# Fitting an antibody Fv to a bacterial acyltransferase

An arginine-rich helix beside loops of proline, leucine and histidine poses a mixed chemical problem: a binder must accommodate positive charge, nonpolar side chains and exposed backbone together. This site belongs to 1-acyl-sn-glycerol-3-phosphate acyltransferase from Vulcanimicrobiota bacterium. All structures and binding outcomes here are computed, not measured.

Target sequence: MTAIYRFGRGVCRLMLLPWRVRALGIERVPLHGPLIVAANHISYLDPPALGIYLPRMLHYMAKRELFAVPGLGAAIAAVGAYPVDRGGNPMAAIRRSVEVLREGKAIAIFPEGTRNFDGRAPIQSGVSLLASLARAPVVPACIVGSDRARRLARVTVVYGEPLLDACANGLAREDIEPFAQRVMAAIRALRAEAA

Starting Fv: VH: QVQLQQSGAELARPGASVKLSCKASGYTSTDFYIQWLKQRPGQGLEWIGAIYLETGDTKFTQKFKDKATLTADKSSTTAYMQLSSLASEDSAVYYCAREDPLEDYDVYWGQGTTLTVSS VL: QAVVTQESALTTSPGETVTLTCRSSTGAIGNGNYVNWVQEKPDHLFTGLIGGTKNRFPGVPARFSGSLIGDKAALIITGAQTEDEAIYFCALGYLYDIVFGGGTKLTVL

Predicted structure:
């Protein structure tokens, strides 16, 4: 398993060479334990860009239909993506992600994709629910430049300071929505560091 | 096989600096940490910090933040730790250990470097 | 800052089951902690045994296992052998750093 991930990560680095991906703030990423990396998503380059220099094996929730795309399905699986059925049981998808986190692993959350995640719960709150259930820190990340991928603009990933609100006791119900808004604001604020 | 070869024993005076090295071999990737640890006689192990070889990013325990400087040469897969303002409490055996953050069970240790600080 | 406490010494006999424990001063060891067990044999030979609380490293004998017991992490040696005589360290990872215990000297008589 890990050898396949390492190989896929190397392949993704080669494929992304034209965009000269760089990562800033890696020192802010927790070494061990459950971790949620929450990032903006503006390009198909964003999932691999987020993970290729992160010093953690990063697991991705991805829409089931992406696994049917030739080449793309194999590529995202090699970097730790797992399918999520948006029309299925939303608690099963949440439970799967919490299981990954409880194994001390890192997952990526793209709040826009999380917003579409289950259609029933407030989608903006998905990152908060996972952080609360898993007692996990949330590292905000901002991906900059991938909107200009066709012009081979440099892609920069900026990792921010972890948000630890849920780590001790989870989140109170009234804090779920405010925490999600703090995560989104933190992601947005990191753009200035990409200069 | 992954092997970690540390530099030889060091003798230093109080107030000086020393630079220890740790060369990793037998591995084709730089996606790993080199961790540094301190063991004084009759004492347990202290974690000093780590450097991620691929990016050069470092982490330190608060105690060692101003004592140790970690650097790496990615092309030779060698990590360095510089200890500054040496004092007698810095006399210890210093270990490097390789940790792969992509695999929890891939930890290899160097043989240790003995540092003696005396006037 | 956390203090990690281990038994200073334990004695066992070949074939016996022995349990080494690891306790944190900051509270129960649980989901937010990463637990490693490391063996030090003579001549400063360090070998990783267990990572992530219970995941045995490749090449480590099956008699070594890790778990959480109550508020503590545990290294369990089922059927100890004379070559298991060593010093055993637990290490707790949390966020940005790792804290080692003082080590348990295991004697196998």
């Amino acid at each position: 398993m890990t050898a396949i991930y390492r190989f896929g990560r190397g392949v993704c680095r080669l494929m992304l060479l034209p965009w000269r991906v760089r990562a800033l703030g890696i020192e802010r990423v927790p070494l061990h334990g459950p971790l949620i990396v929450a990032a903006n998503h503006i390009s198909y380059l964003d999932p691999p860009a987020l993970g290729i220099y992160l010093p953690r094996m990063l697991h991705y929730m991805a829409k089931r239909e992406l696994f049917a795309v030739p080449g793309l399905g194999a590529a995202i699986a090699a970097v730790g993506a797992y399918p999520v059925d948006r029309g299925g049981n939303p608690m099963a998808a949440i439970r799967r992600s919490v299981e990954v986190l409880r194994e001390g692993k890192a997952i990526a959350i793209f709040p826009e994709g999380t917003r579409n995640f289950d259609g029933r719960a407030p989608i903006q709150s998905g990152v908060s629910l996972l952080a609360s259930l898993a007692r996990a820190p949330v590292v905000p990340a901002c991906i900059v430049g991938s909107d200009r991928a066709r012009r081979l603009a440099r892609v920069t990933v900026v990792y921010g300071e972890p948000l630890l609100d849920a780590c001790a006791n989870g989140l109170a119900r009234e804090d779920i929505e405010p925490f999600a808004q703090r995560v989104m604001a933190a992601i947005r604020a990191l753009r200035a560091e990409a200069a | 096989q992954v092997q970690l070869q540390q530099s030889g024993a060091e003798l230093a005076r109080p107030g000086a600096s020393v630079k220890l090295s740790c060369k990793a071999s037998g591995y084709t990737s730089t996606d790993f940490y080199i961790q540094w640890l301190k063991q004084r006689p009759g004492q347990g192990l202290e974690w000093i910090g780590a450097i991620y070889l691929e990016t050069g990013d470092t982490k330190f325990t608060q105690k060692f933040k101003d004592k140790a400087t970690l650097t790496a040469d990615k092309s030779s897969t060698t990590a360095y730790m510089q200890l500054s303002s040496l004092a007698s409490e810095d006399s210890a055996v210093y270990y490097c250990a390789r940790e792969d953050p992509l695999e929890d069970y891939d930890v290899y240790w160097g043989q240790g470097t003995t540092l003696t600080v005396s006037s | 800052q956390a203090v990690v406490t281990q038994e200073s010494a334990l004695t066992t006999s070949p074939g016996e089951t022995v349990t080494l424990t690891c306790r944190s001063s900051t509270g129960a060891i649980g989901n937010g902690n990463y637990v490693n067990w490391v063996q030090e044999k003579p001549d400063h030979l360090f070998t990783g045994l267990i990572g992530g609380t219970k995941n045995r490293f490749p090449g480590v004998p099956a008699r070594f296992s890790g778990s959480l017991i109550g508020d503590k992490a545990a290294l369990i040696i089922t059927g100890a052998q004379t070559e298991d005589e060593a010093i055993y360290f637990c290490a707790l990872g949390y966020l940005y750093d790792i804290v080692f215990g003082g080590g348990t000297k295991l004697t196998v008589l």

Numbering runs sequentially along each chain rather than following an antibody scheme. Binder residues are marked VH or VL, and unmarked residues belong to the target. Each design is built on and compared with the template, meaning the best design so far.

## 1. VH Y27L and VH Y33F

Q: If you tried VH Y27L with VH Y33F, what outcome for binding would you anticipate?

A: A predicted decline. In CDR-H1, leucine cannot replace the hydrogen bond from VH Y27 to R6, while VH F33 rests against L31 and P55 as the tyrosine did. The lost bond is a plausible cause, though neither change is tested alone. The template stays.

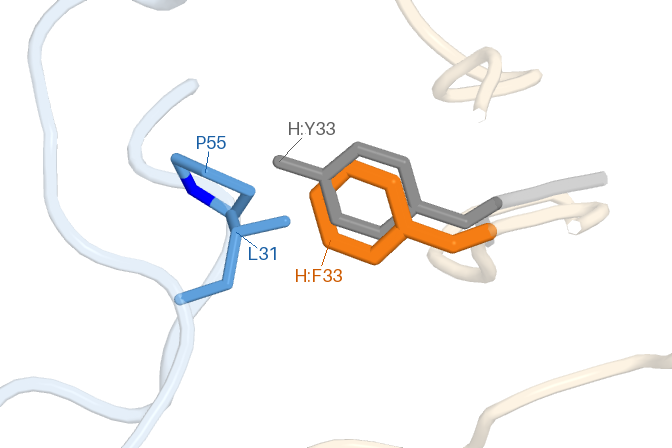
VH Y33F beside L31 and P55, with the old side chain gray, the new one orange and target residues blue. These views use one predicted model apiece and draw its polar contacts as dashes; a bond that most other predictions lack is treated as absent in the text.

## 2. VL Y96V

Q: Describe the change in predicted affinity resulting from VL Y96V.

A: Predicted affinity falls sharply, and the binder cannot be placed reliably. The CDR-L3 tyrosine lies against R28 and P162 and hydrogen-bonds to the R28 backbone. Valine is short and nonpolar, so it may suit this backbone-lined spot poorly. The change is dropped.

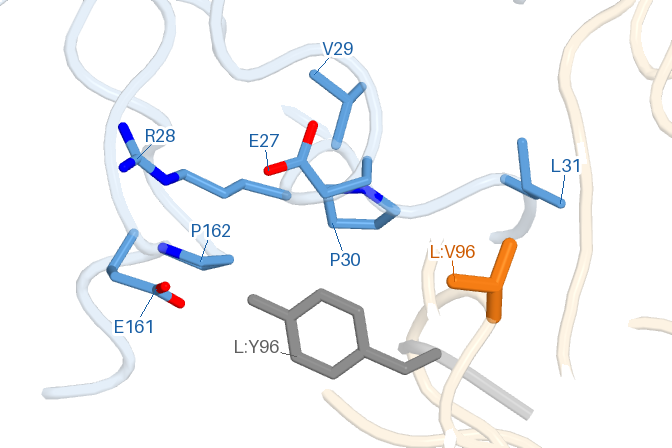
VL Y96V near the E27–L31 stretch and P162.

## 3. VH E99S and VH D100Q

Q: For VH E99S with VH D100Q, indicate the direction of any change in binding.

A: Steeply downward in the prediction, with no dependable pose. In the template's CDR-H3, VH E99 hydrogen-bonds to H32 and VH D100 forms a salt bridge with R6. Removing both negative charges probably undermines these pairings, but their shares cannot be separated. Both acids are retained.

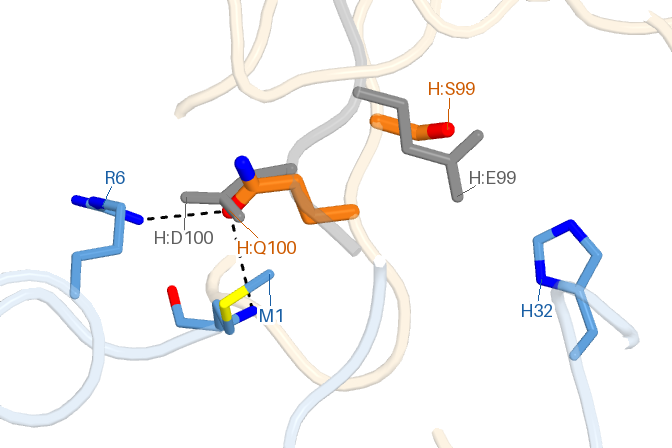
VH E99S and VH D100Q with R6 and H32.

## 4. VL Y34N

Q: How would VL Y34N change the interaction with the target?

A: It is predicted to weaken it. The CDR-L1 tyrosine leans on H32, which the smaller asparagine only grazes. VH W47 and VH K59 also lose contact with L31, and new backbone hydrogen bonds to R6 and T2 apparently fail to compensate. The tyrosine stays.

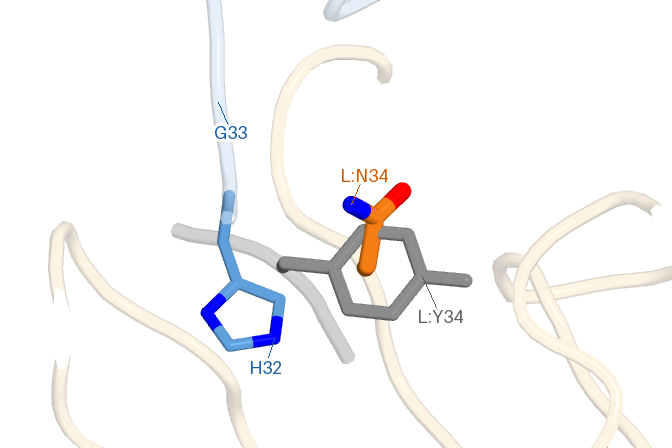
VL Y34N next to H32 and G33.

## 5. VL G32A and VL L95M

Q: What is the expected binding outcome of VL G32A with VL L95M?

A: Probably improved binding. In CDR-L3, flexible methionine keeps leucine's nonpolar contacts with P30, P137 and L164 and its backbone bond to L31, and adds a backbone bond to H32. In CDR-L1, alanine extends glycine's faint contact with P34 toward R102–G104, while VL Y34 leaves H32 to bond with the E103 and G104 backbone. Either change could be responsible, and both enter the template.

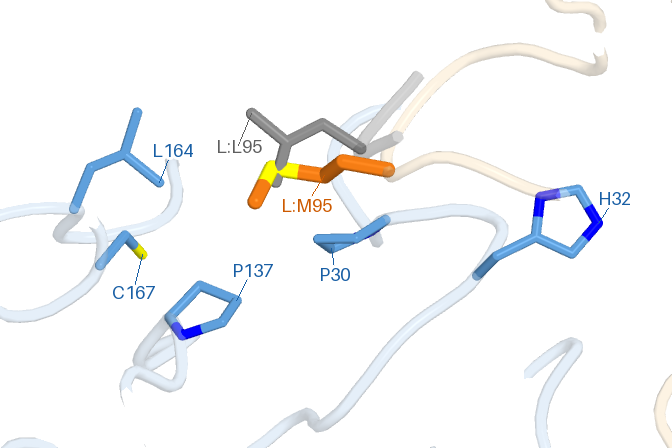
VL L95M among P30, H32, P137 and L164.

## 6. VH Y52L

Q: What would you anticipate for binding if you tried VH Y52L?

A: A predicted decline. Leucine preserves this CDR-H2 position's contact with P55 but loses the hydrogen bond to R9, and nearby VH E54 no longer lies against R13. Tyrosine seems suited to a boundary between nonpolar and charged surface, offering both a ring and a hydroxyl. It is kept.

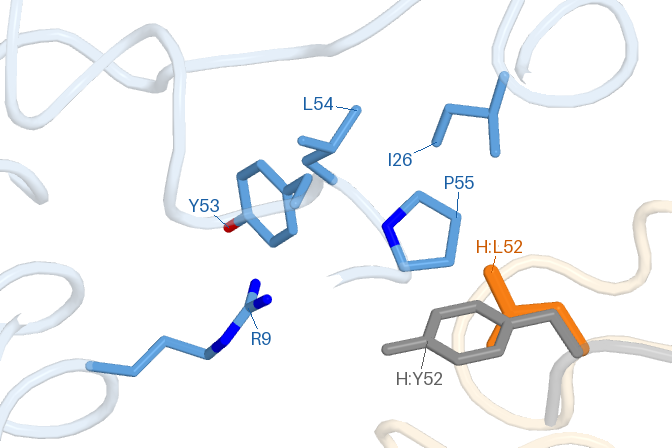
VH Y52L with R9, Y53 and P55.

## 7. VH E54F and VL Y96M

Q: Describe how predicted affinity responds to VH E54F with VL Y96M.

A: It falls sharply, leaving the pose uncertain. Phenylalanine cannot reproduce the salt bridge from VH E54 in CDR-H2 to R13. Methionine removes the ring of VL Y96, which in this template rests against P30. Either loss might matter, and neither change is adopted.

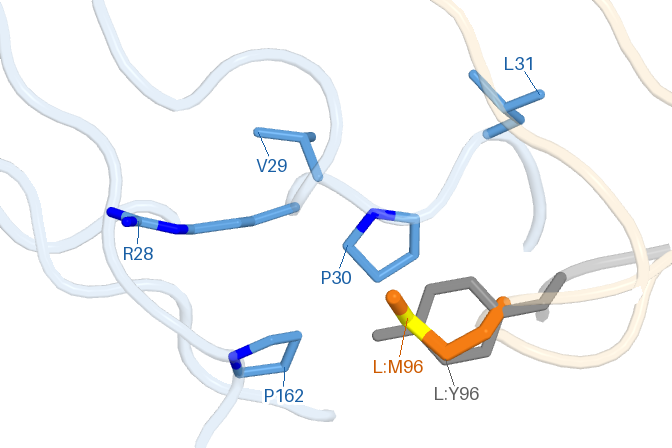
VL Y96M near R28–L31 and P162.

## 8. VL G93D and VL Y94K

Q: For VL G93D with VL Y94K, which direction does binding take?

A: The prediction points far downward, with no trustworthy placement. In the template's CDR-L3, VL G93 brushes H32 and the VL Y94 backbone hydrogen-bonds to it. Introducing charges here, with extra bulk at the glycine, may disturb that close approach. The template is unchanged.

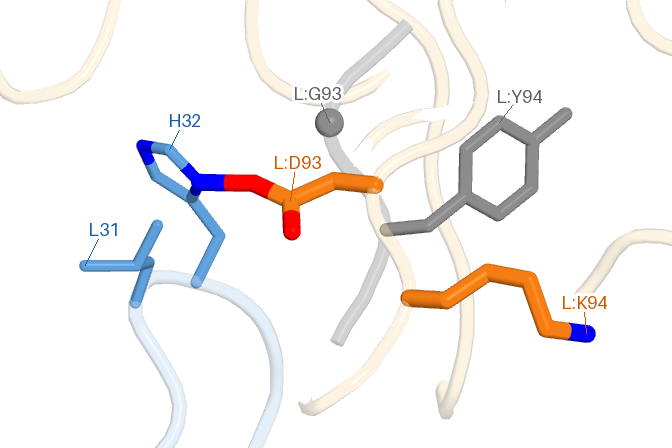
VL G93D and VL Y94K beside L31 and H32.

## 9. VH P101L and VH D104W

Q: How would VH P101L with VH D104W alter the interaction?

A: It is predicted to weaken it greatly, and no reliable pose emerges. VH P101 sits against P55, whereas VH D104 has no lasting target contact. Losing a rigid proline and adding a bulky tryptophan could each reshape CDR-H3, though the contacts cannot confirm this. Both changes are discarded.

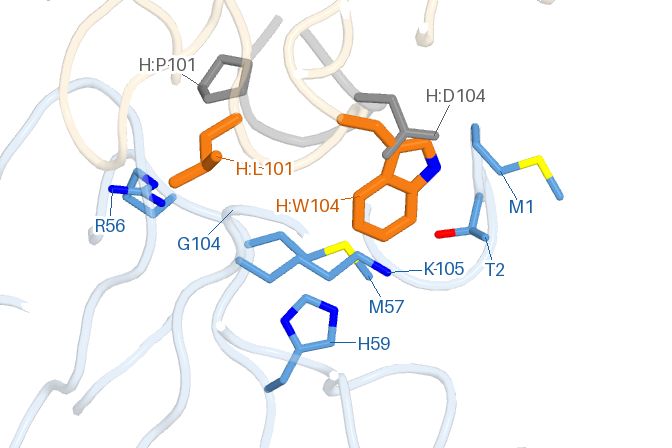
VH P101L and VH D104W laid onto the template's pose, near M1, T2, R56 and M57.

## 10. VH S29F and VL Y96I

Q: What binding outcome is expected from VH S29F with VL Y96I?

A: Probably much diminished binding, with the pose unresolved. Phenylalanine removes the CDR-H1 hydroxyl that hydrogen-bonds to R6, and isoleucine replaces the ring beside P30. Every nonpolar replacement of VL Y96 so far accompanies a large predicted loss, but only valine is tested alone. The template stands.

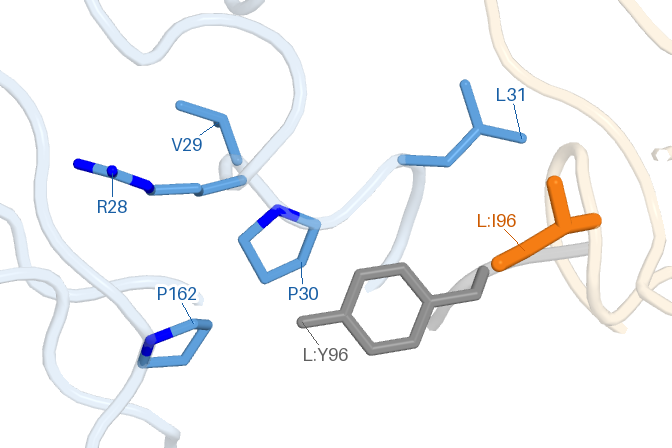
VL Y96I laid onto the template's pose, near R28–L31 and P162.

## 11. VL Y96N

Q: If you tried VL Y96N, what would you anticipate for binding?

A: A predicted improvement. Asparagine trades tyrosine's contact with P30 for only a light touch on P30 and L31, so the contacts do not explain the gain. Given the valine, methionine and isoleucine designs, a polar group may matter more here than bulk, although valine was tried on an earlier template. This design becomes the template.

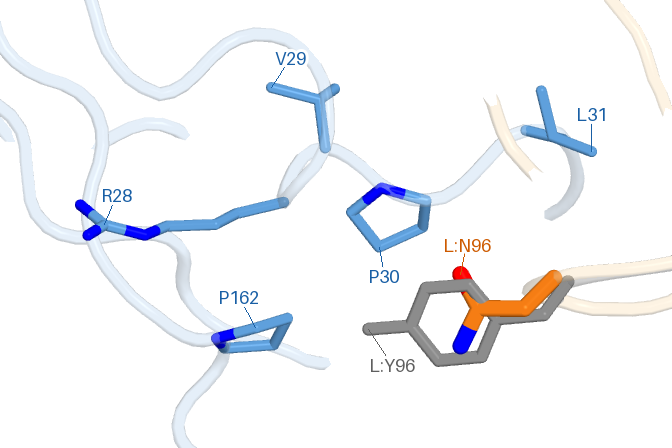
VL Y96N near R28–L31 and P162.

## 12. VH L102I and VL Y94L

Q: Describe the change in predicted affinity from VH L102I with VL Y94L.

A: Predicted affinity rises. In CDR-H3, isoleucine keeps leucine's contacts with Y5, R6, R56 and M57 but releases R9. VL L94 retains its backbone bond to H32 and adds one to that residue's backbone. Elsewhere, R6 loses its bond to VH S29 and gains a salt bridge with VH D31, and VL A32 settles against R102. Subtle reseating may explain the gain, which belongs to the pair. Both changes carry forward.

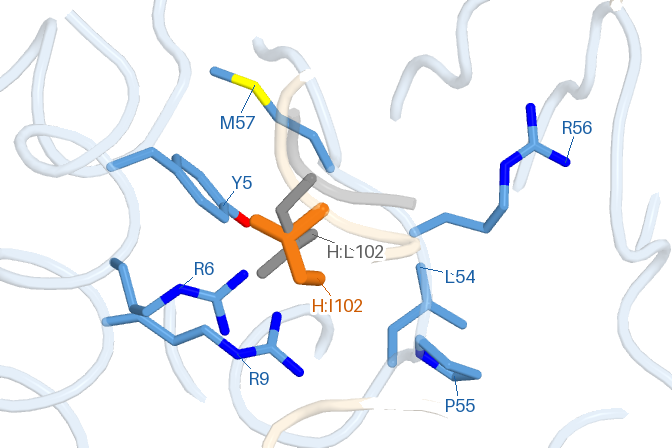
VH L102I among Y5, R6, R9, R56 and M57.

## 13. VH Y105E and VL N31K

Q: For VH Y105E with VL N31K, indicate the direction of any change in binding.

A: Steeply downward in the model, and the pose shifts. In the template, VH Y105 of CDR-H3 rests against H32 and VL N31 of CDR-L1 skims R102–G104. Neither charged replacement holds a steady contact, and VL L94 and VL I98 also lose interactions with H32. Disrupting the histidine's surroundings is a plausible cause. Neither change is kept.

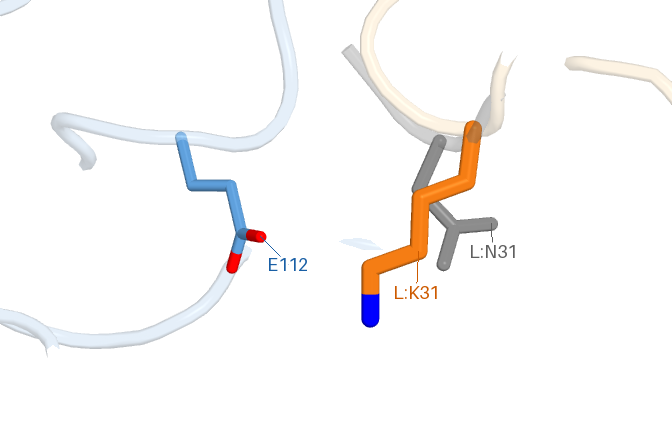
VL N31K with E112, showing the old binder laid onto the new pose.

## 14. VH D31L and VH D57E

Q: How would VH D31L with VH D57E affect the interaction?

A: It is predicted to weaken it greatly. VH D31 in CDR-H1 forms salt bridges with R6, R9 and R13, whereas leucine merely lies against R9, R13 and Y53. In CDR-H2, the longer VH E57 gains hydrogen bonds to the I26 and E27 backbone but, like the aspartate, sits near the negative charge of E27. VH Y52 also loses its bond to R9. Lost charge pairing is the likeliest cause, though it is not isolated. The template remains.

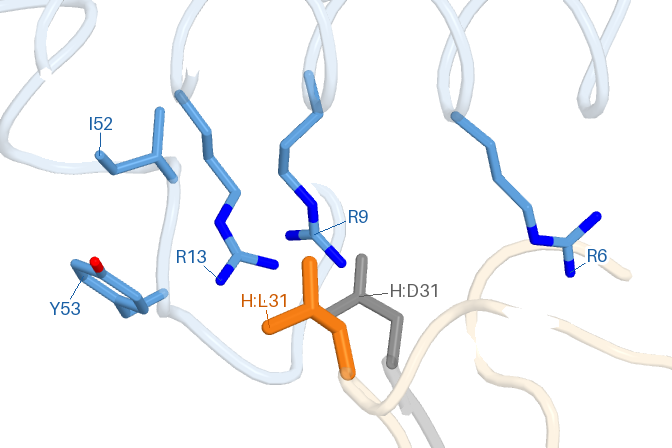
VH D31L facing R6, R9, R13 and Y53.

## 15. VH D31W and VH I102Q

Q: What is the expected binding outcome of VH D31W with VH I102Q?

A: Probably diminished binding. Tryptophan covers R6, R9 and R13 but cannot form aspartate's salt bridges. Glutamine keeps Y5 and M57 and bonds to the P55 backbone, yet gives up isoleucine's contacts with R6 and R56. As in design 14, removing the acid coincides with a predicted loss, though the accompanying change may contribute. Both are set aside.

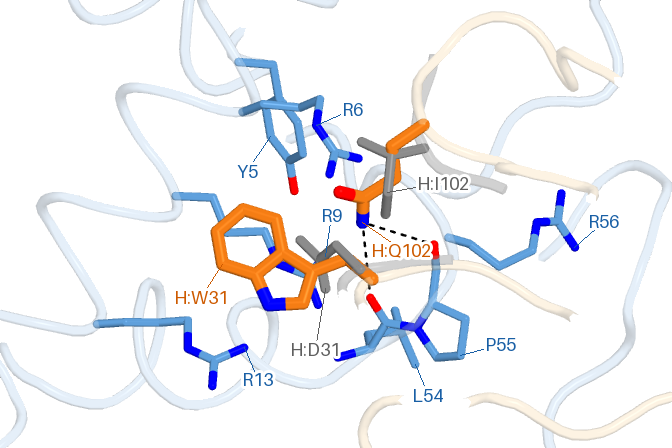
VH D31W and VH I102Q with Y5, R6, R9, R13 and P55.

## What this target wants from a binder

Design 12 is the best overall, with a confidently modelled interface and far better predicted binding than the start. It carries VH L102I and VL G32A, Y94L, L95M and Y96N.

Its sequence: VH: QVQLQQSGAELARPGASVKLSCKASGYTSTDFYIQWLKQRPGQGLEWIGAIYLETGDTKFTQKFKDKATLTADKSSTTAYMQLSSLASEDSAVYYCAREDPIEDYDVYWGQGTTLTVSS VL: QAVVTQESALTTSPGETVTLTCRSSTGAIGNANYVNWVQEKPDHLFTGLIGGTKNRFPGVPARFSGSLIGDKAALIITGAQTEDEAIYFCALGLMNDIVFGGGTKLTVL

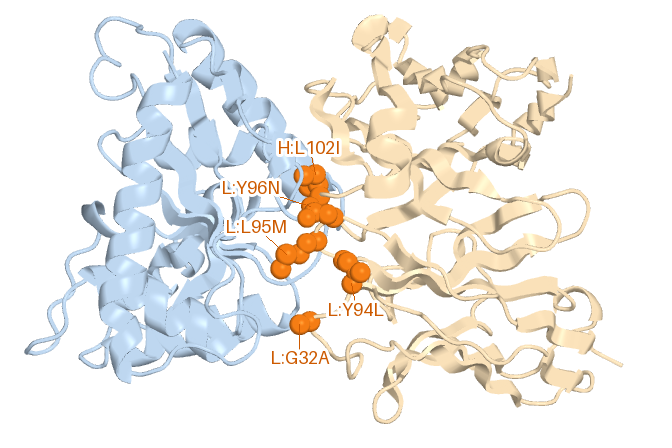
The whole complex, with the target pale blue, the binder pale orange and side chains that differ from the start as orange spheres.

Along the arginine-rich helix, the predictions favor acids at VH 31, 54 and 100, plus a tyrosine at VH 52 that bridges R9 and P55. Beside these, they favor proline at VH 101 against P55 and a branched nonpolar residue at VH 102 against Y5 and M57.

Around H32, they favor keeping VH E99, VH Y105 and VL Y34, with glycine at VL 93 and leucine at VL 94, whose backbone does the hydrogen bonding. Methionine at VL 95 suits the nonpolar patch of P30, P137 and L164, alanine at VL 32 fits against R102, and VL 96 does best with small, polar asparagine.

The predictions disfavor trading the acids for neutral side chains, adding charges around H32, crowding CDR-H3 and putting aliphatic residues at VL 96. These preferences are firmest at VH 52, VL 34 and VL 96, where changes are tested singly, and the rest are inferred from paired changes and modelled contacts.